Interviewer: The starting design is a 91-residue minibinder against 5-formyltetrahydrofolate cyclo-ligase from Ignavibacteriota.

The target sequence is: MTKPQLRTQILSRREALSPEVRAEYSHKITQTLTSLPQFLTAETIHCYLSFGTEVDTSEIRLAAFAAGKRVAIPILEKNTPILKHCIIQEHFEFTNGHWNVPVPTGIEVGLLSAEELAMTEKDIIIVPLVAFDKEKHRLGYGKGFYDRFLQHEKALKIGIAFSLQEVGQIPFESHDEVLSMIITENPQY

The binder starts as: MKKIKKKNIAEVMEELLELSKKIYPKLTDEEKELADDFFDDLNFLLFNFSHSSDEFSAEEVLDELKEEVDNEISKKLYKIAKEFLKQFEDR

How does it sit on the target?

Designer: Every structure and binding effect described here is computed rather than measured. The binder's first helix lies along a helix near the target's N terminus, where binder M13 and L17 cover a stretch from target Q5 to S12. Its second helix brings F44, F47 and N48 against an aromatic patch made of target F51, W99 and Y141. Binder D40 and D41 form salt bridges with target R7 and K143, respectively. Each trial is compared with the parent, meaning the best design so far.

Interviewer: The first replacement is E to N at position 14, in the first helix, where the glutamate only grazes target S12. What happens?

Designer: It ranks about the same, so the parent stays. The asparagine forms a hydrogen bond with target S12, which apparently adds little, perhaps because water serves these groups equally well.

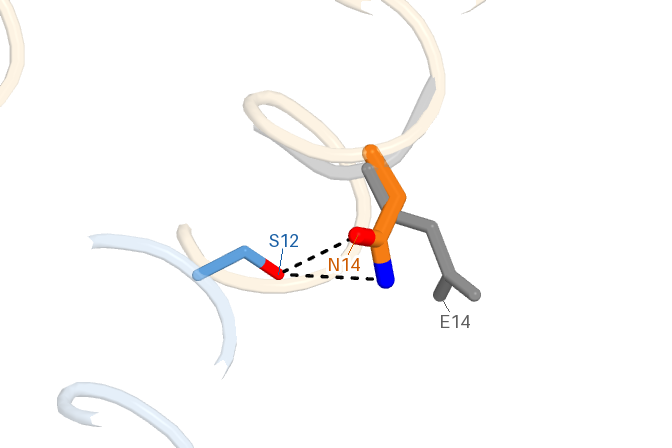
E to N at binder position 14, with the old side chain in gray, the new one in orange and target S12 in blue. The close-ups each come from a single predicted structure, whose polar contacts are dashed; some don't hold up in repeat predictions, and the text doesn't count them.

Interviewer: What about L to E at position 17 with F to Y at position 49? The leucine rests against target Q5, T8 and Q9, while the phenylalanine, in the second helix, just brushes target N100.

Designer: The pair is predicted to weaken binding and is dropped. No reliable pose emerges, so the new contacts are unknown. Partly burying a charge in place of leucine could be costly, but the replacements cannot be judged separately.

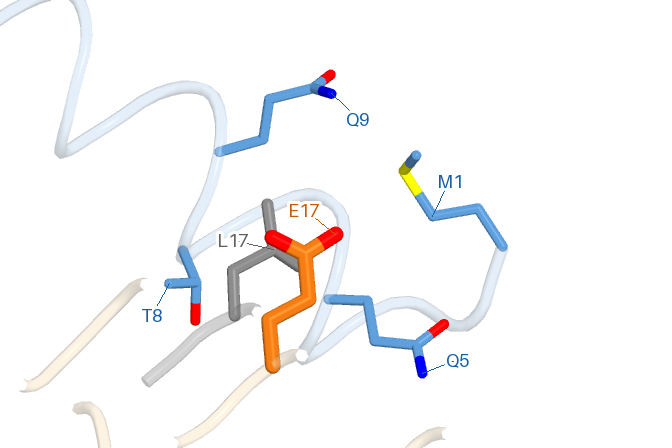
L to E at binder position 17, with target M1, Q5, T8 and Q9.

Interviewer: Next is L to Q at position 17 with F to D at position 44. The leucine has those same neighbors, and the phenylalanine contacts target W99, V101 and Y141.

Designer: That ranks far worse, and neither is kept. The binder cannot be placed with confidence. A small, charged aspartate is probably a poor substitute for a ring among hydrophobic side chains, though losing the leucine may also matter.

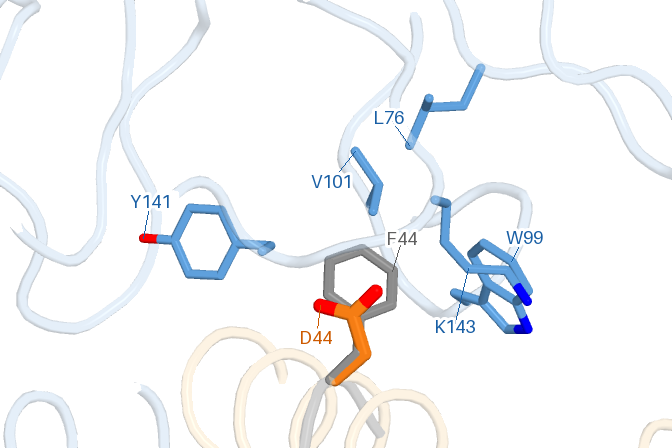
F to D at binder position 44, laid onto the parent's pose, with target L76, W99, V101, Y141 and K143.

Interviewer: And L to F at position 17 alone, at that site over target Q5, T8 and Q9?

Designer: Predicted binding is essentially unchanged, so leucine stays. The ring keeps those contacts and also reaches target M1, without any evident benefit.

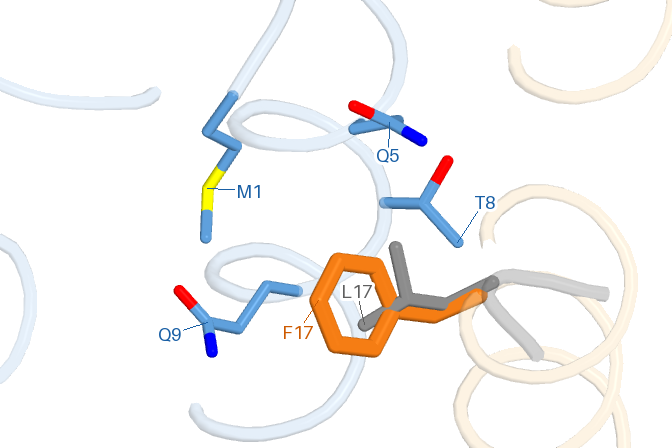
L to F at binder position 17, with target M1, Q5, T8 and Q9.

Interviewer: In the second helix, take D to N at position 40 with F to K at position 47. The aspartate touches target P4 and pairs with R7, and the phenylalanine lies against target F51, E54 and Y141.

Designer: Together they are expected to hurt badly, and the parent stands. There is no trustworthy pose to inspect. Neutralizing the aspartate rules out its salt bridge, and lysine puts a charge where a ring met other rings, so either could contribute.

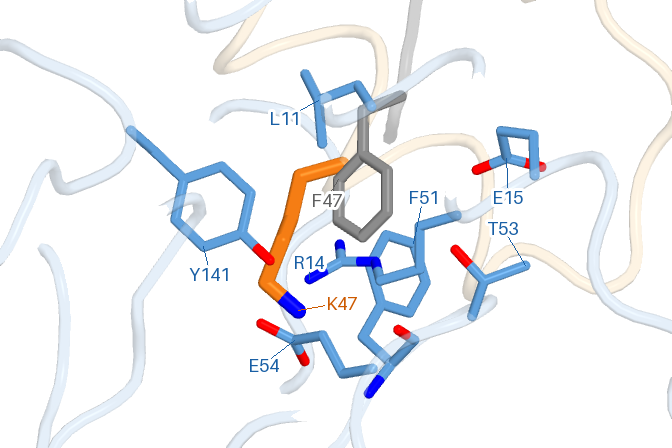
F to K at binder position 47, laid onto the parent's pose, with target residues including R14, F51, E54 and Y141.

Interviewer: How about F to Y at position 47 with H to N at position 51? The phenylalanine sits as just described. The histidine hydrogen-bonds to target E15 and touches the target loop at F51, G52 and T53.

Designer: This ranks far better and becomes the parent. Binder Y47 still meets target F51 and Y141, adds contact with target L11 and E15, and hydrogen-bonds to target R14 and the backbone of F51 and T53. Binder N51 keeps the bond to target E15 and contact with F51 and G52. Some contacts elsewhere lapse, including binder N48 against target W99. The hydroxyl plausibly satisfies polar groups that phenylalanine cannot, but the gain belongs to the pair.

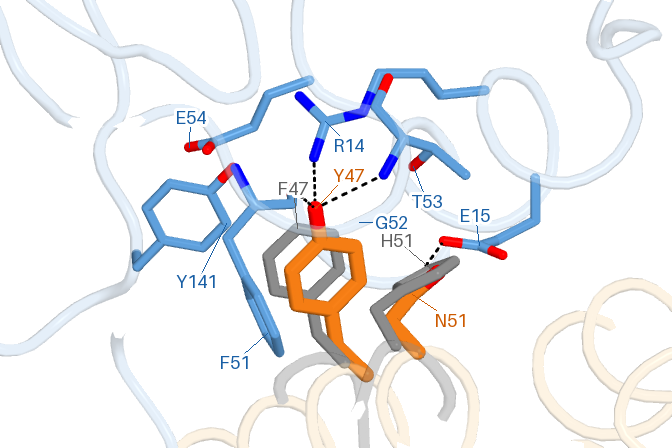
F to Y at binder position 47 and H to N at position 51, with target R14, E15, F51, G52, T53, E54 and Y141.

Interviewer: On this parent, what does L to F at position 17 do? The leucine still touches target Q5, T8 and Q9.

Designer: Here it is predicted to destabilize the complex greatly, and it is set aside. The ring again adds target M1 to the same neighbors, so the contacts do not explain the difference. A replacement that is neutral in one design need not be neutral in another.

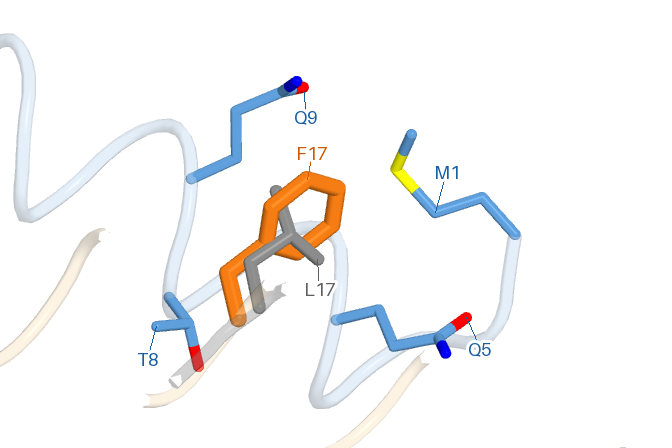
L to F at binder position 17, beside target M1, Q5, T8 and Q9.

Interviewer: Then comes L to F at position 45, in the second helix. This leucine touches target W99 in the starting design but has no consistent partner in the parent.

Designer: The prediction is much stronger binding, and the replacement is carried forward. Binder F45 settles against target W99, and binder N48 regains its packing there, although binder F44 loses contact with target Y141. The larger ring probably reaches the tryptophan more dependably than leucine does.

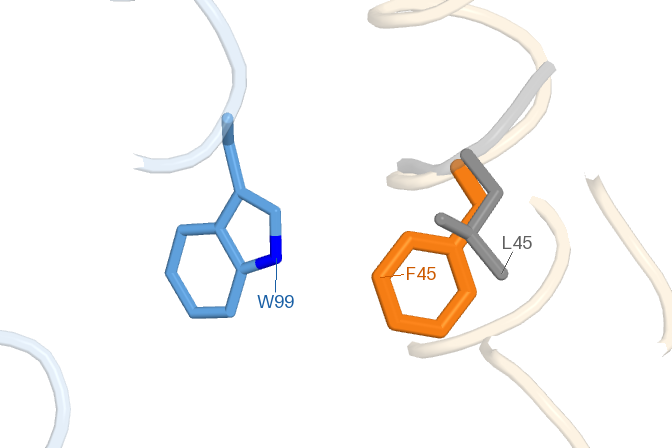
L to F at binder position 45, with target W99.

Interviewer: What of F to Y at position 39 with N to I at position 51? The phenylalanine, also in the second helix, hardly reaches target P4. The asparagine bonds to target E15 and touches F51 and G52.

Designer: The combination ranks far worse and is discarded. Binder Y39 contacts target P4, Q5 and T8 and hydrogen-bonds to T8, but binder L17 and N43 lose their packing against that threonine. Binder I51 keeps the loop contacts without the bond to target E15. The tyrosine may crowd its neighbors, the lost bond may matter, or both.

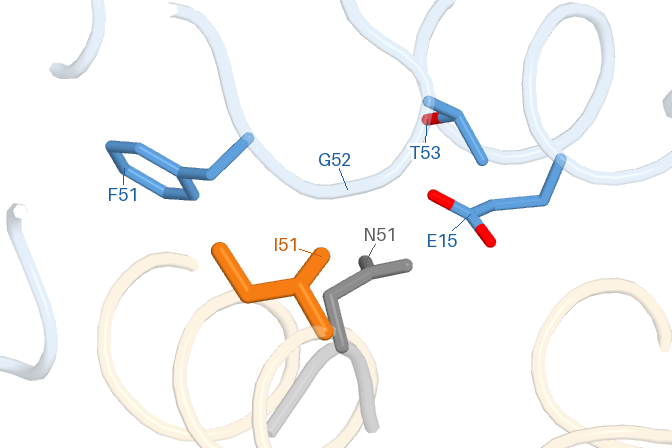
N to I at binder position 51, with target E15, F51, G52 and T53.

Interviewer: With binder F45 in place, how does L to F at position 17 fare? The leucine's partners remain target Q5, T8 and Q9.

Designer: It is expected to hurt a great deal, so leucine remains. The ring once more adds target M1, while binder F39 gains contact with target P4 and binder M13 loses contact with target E15. These small shifts offer no clear explanation.

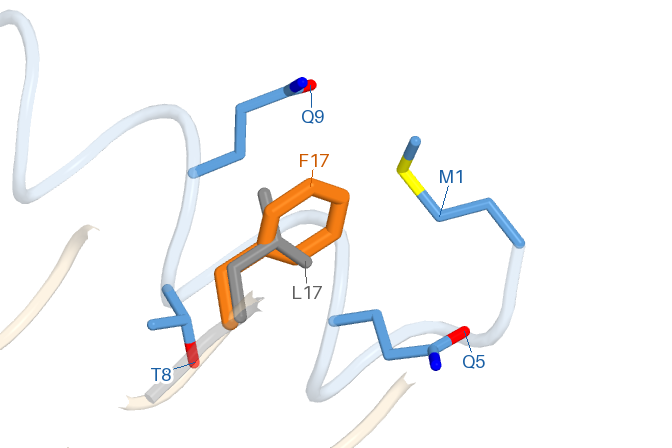
L to F at binder position 17, shown with target M1, Q5, T8 and Q9.

Interviewer: Next is N to I at position 48. The asparagine sits against target F51 and W99 and hydrogen-bonds to that tryptophan's backbone.

Designer: This is predicted to stabilize the complex, and it joins the parent. Isoleucine gives up the hydrogen bond but touches both rings. Elsewhere, binder M13 loses contact with target E15, and binder Y47 with target L11. A branched hydrocarbon likely suits these aromatic surroundings better than a polar amide does.

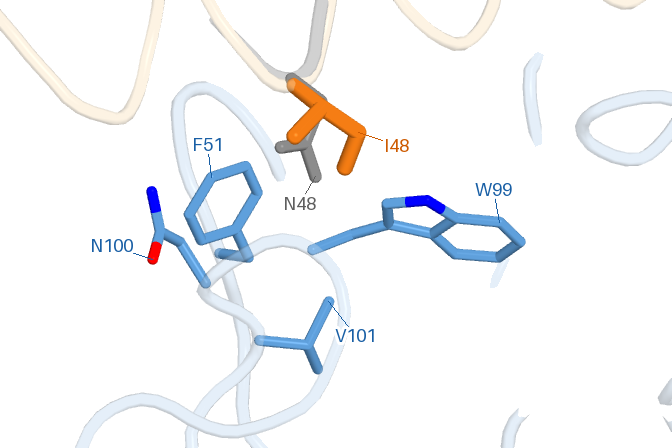
N to I at binder position 48, with target F51, W99, N100 and V101.

Interviewer: What about L to M at position 17, where leucine lies across target Q5, T8 and Q9?

Designer: It ranks far worse and is not kept. Methionine touches target Q5 and Q9 but misses T8, and binder A10 loses contact with target A16. The flexible chain may fit this surface less well, suggesting that shape matters as well as hydrophobicity.

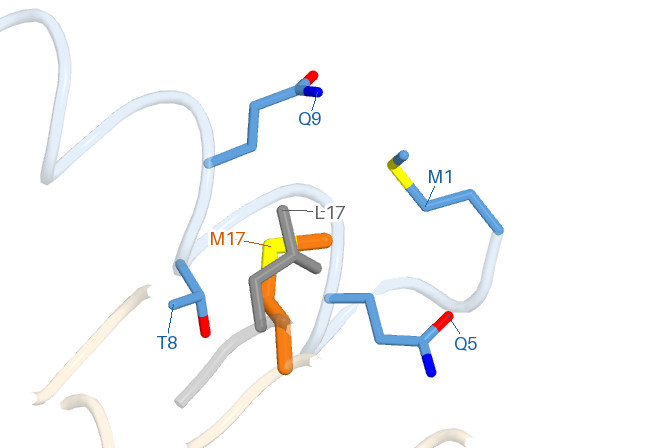
L to M at binder position 17, with target M1, Q5, T8 and Q9.

Interviewer: Now consider M to Q at position 13 with Y to E at position 47. The methionine contacts target L11 and S12. The tyrosine touches target E15, F51 and Y141 and bonds to target R14 and the loop backbone.

Designer: Binding is predicted to weaken sharply, so the parent holds. Binder Q13 keeps its neighbors and adds a hydrogen bond to the backbone of target S12. Binder E47 forms a salt bridge with target R14 and still touches Y141, but loses the loop. Salt bridges also appear between the binder's third helix and target K78. The new polar pairings may not repay the loss of the ring, though the glutamine could share the blame.

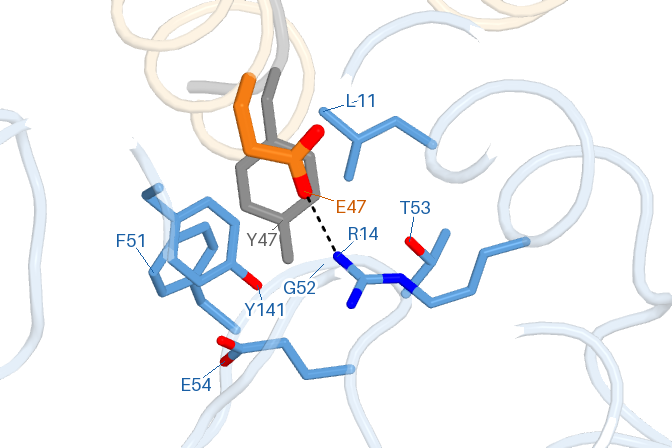
Y to E at binder position 47, with target residues including R14, F51, T53 and Y141.

Interviewer: And Y to F at position 24 with Y to M at position 47? The former, in the first helix, touches target T2. The latter links target R14, E15, Y141 and the F51 loop.

Designer: That pair is expected to hurt severely and is left behind. Binder F24 retains target T2, whereas binder M47 keeps only target Y141, and binder N51 loses its bond to target E15. The losses point toward position 47, although it is not changed alone.

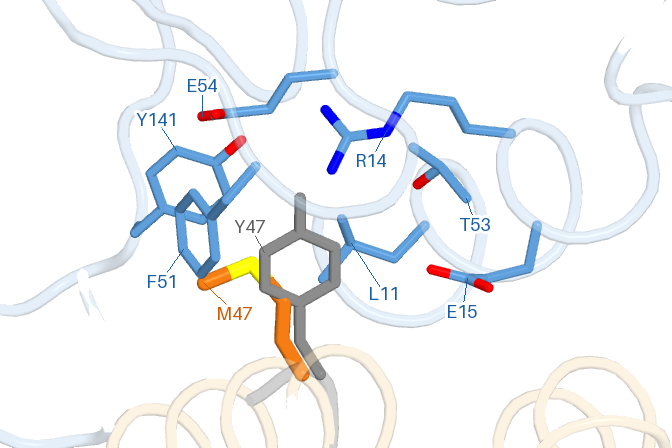
Y to M at binder position 47, with target residues including R14, E15, F51, T53 and Y141.

Interviewer: What follows from L to I at position 17 with N to T at position 51? The leucine covers target Q5, T8 and Q9, and the asparagine engages target E15, F51 and G52.

Designer: The design ranks far worse, leaving the parent in place. Binder I17 no longer reaches target Q5, and binder T51 retains only target G52, with several contacts shifting elsewhere. Both new side chains branch close to the backbone, which may limit their reach and suit these helices less well.

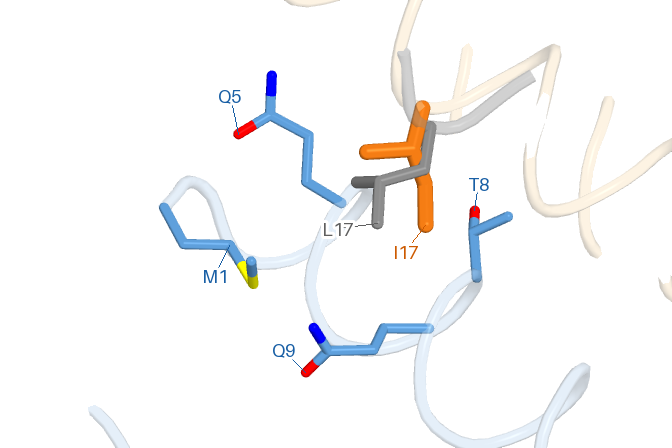
L to I at binder position 17, with target M1, Q5, T8 and Q9.

Interviewer: How about F to P at position 44? In this parent, the ring contacts target W99, Y141 and K143.

Designer: It is predicted to destabilize the complex greatly, so phenylalanine stays. The binder's placement becomes uncertain. Proline removes the aromatic surface and lacks the backbone hydrogen-bond donor a helix uses, so it probably disturbs both the interface and the helix.

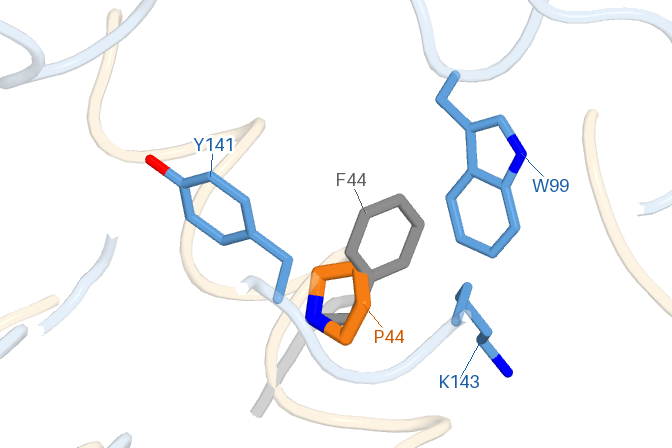
F to P at binder position 44, with target W99, Y141 and K143.

Interviewer: Which design is best overall?

Designer: The one carrying F to Y at position 47, H to N at position 51, L to F at position 45 and N to I at position 48. It ranks far better than the start, and its interface is predicted with confidence.

Its sequence is: MKKIKKKNIAEVMEELLELSKKIYPKLTDEEKELADDFFDDLNFFLYIFSNSSDEFSAEEVLDELKEEVDNEISKKLYKIAKEFLKQFEDR

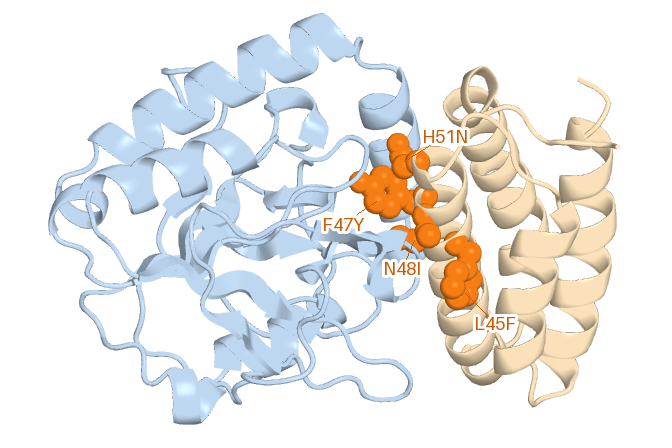
The whole final complex, with the target in pale blue, the binder in pale orange and side chains that differ from the start as orange spheres.

Interviewer: What does this target want from a binder?

Designer: The predictions favor a hydrophobic face of binder F44, F45 and I48 around target W99 and its aromatic neighbors. Beside it, they favor binder Y47 and N51 together: a ring whose hydroxyl can reach target R14 and the loop backbone, and an amide that bonds to target E15. Along the target's N-terminal helix, the best design keeps binder M13 and L17 for packing and N43 for hydrogen bonds. Acidic binder residues at 40 and 41 pair with target R7 and K143, though their individual value is untested.

The predictions disfavor proline at binder position 44 and, in the improved designs, phenylalanine or methionine at 17. Combinations that remove the ring at 44 or 47, or the amide at 51, also rank far worse. Extra contacts alone are a poor guide, since the favored side chains appear to match both the shape and the polarity of their sites.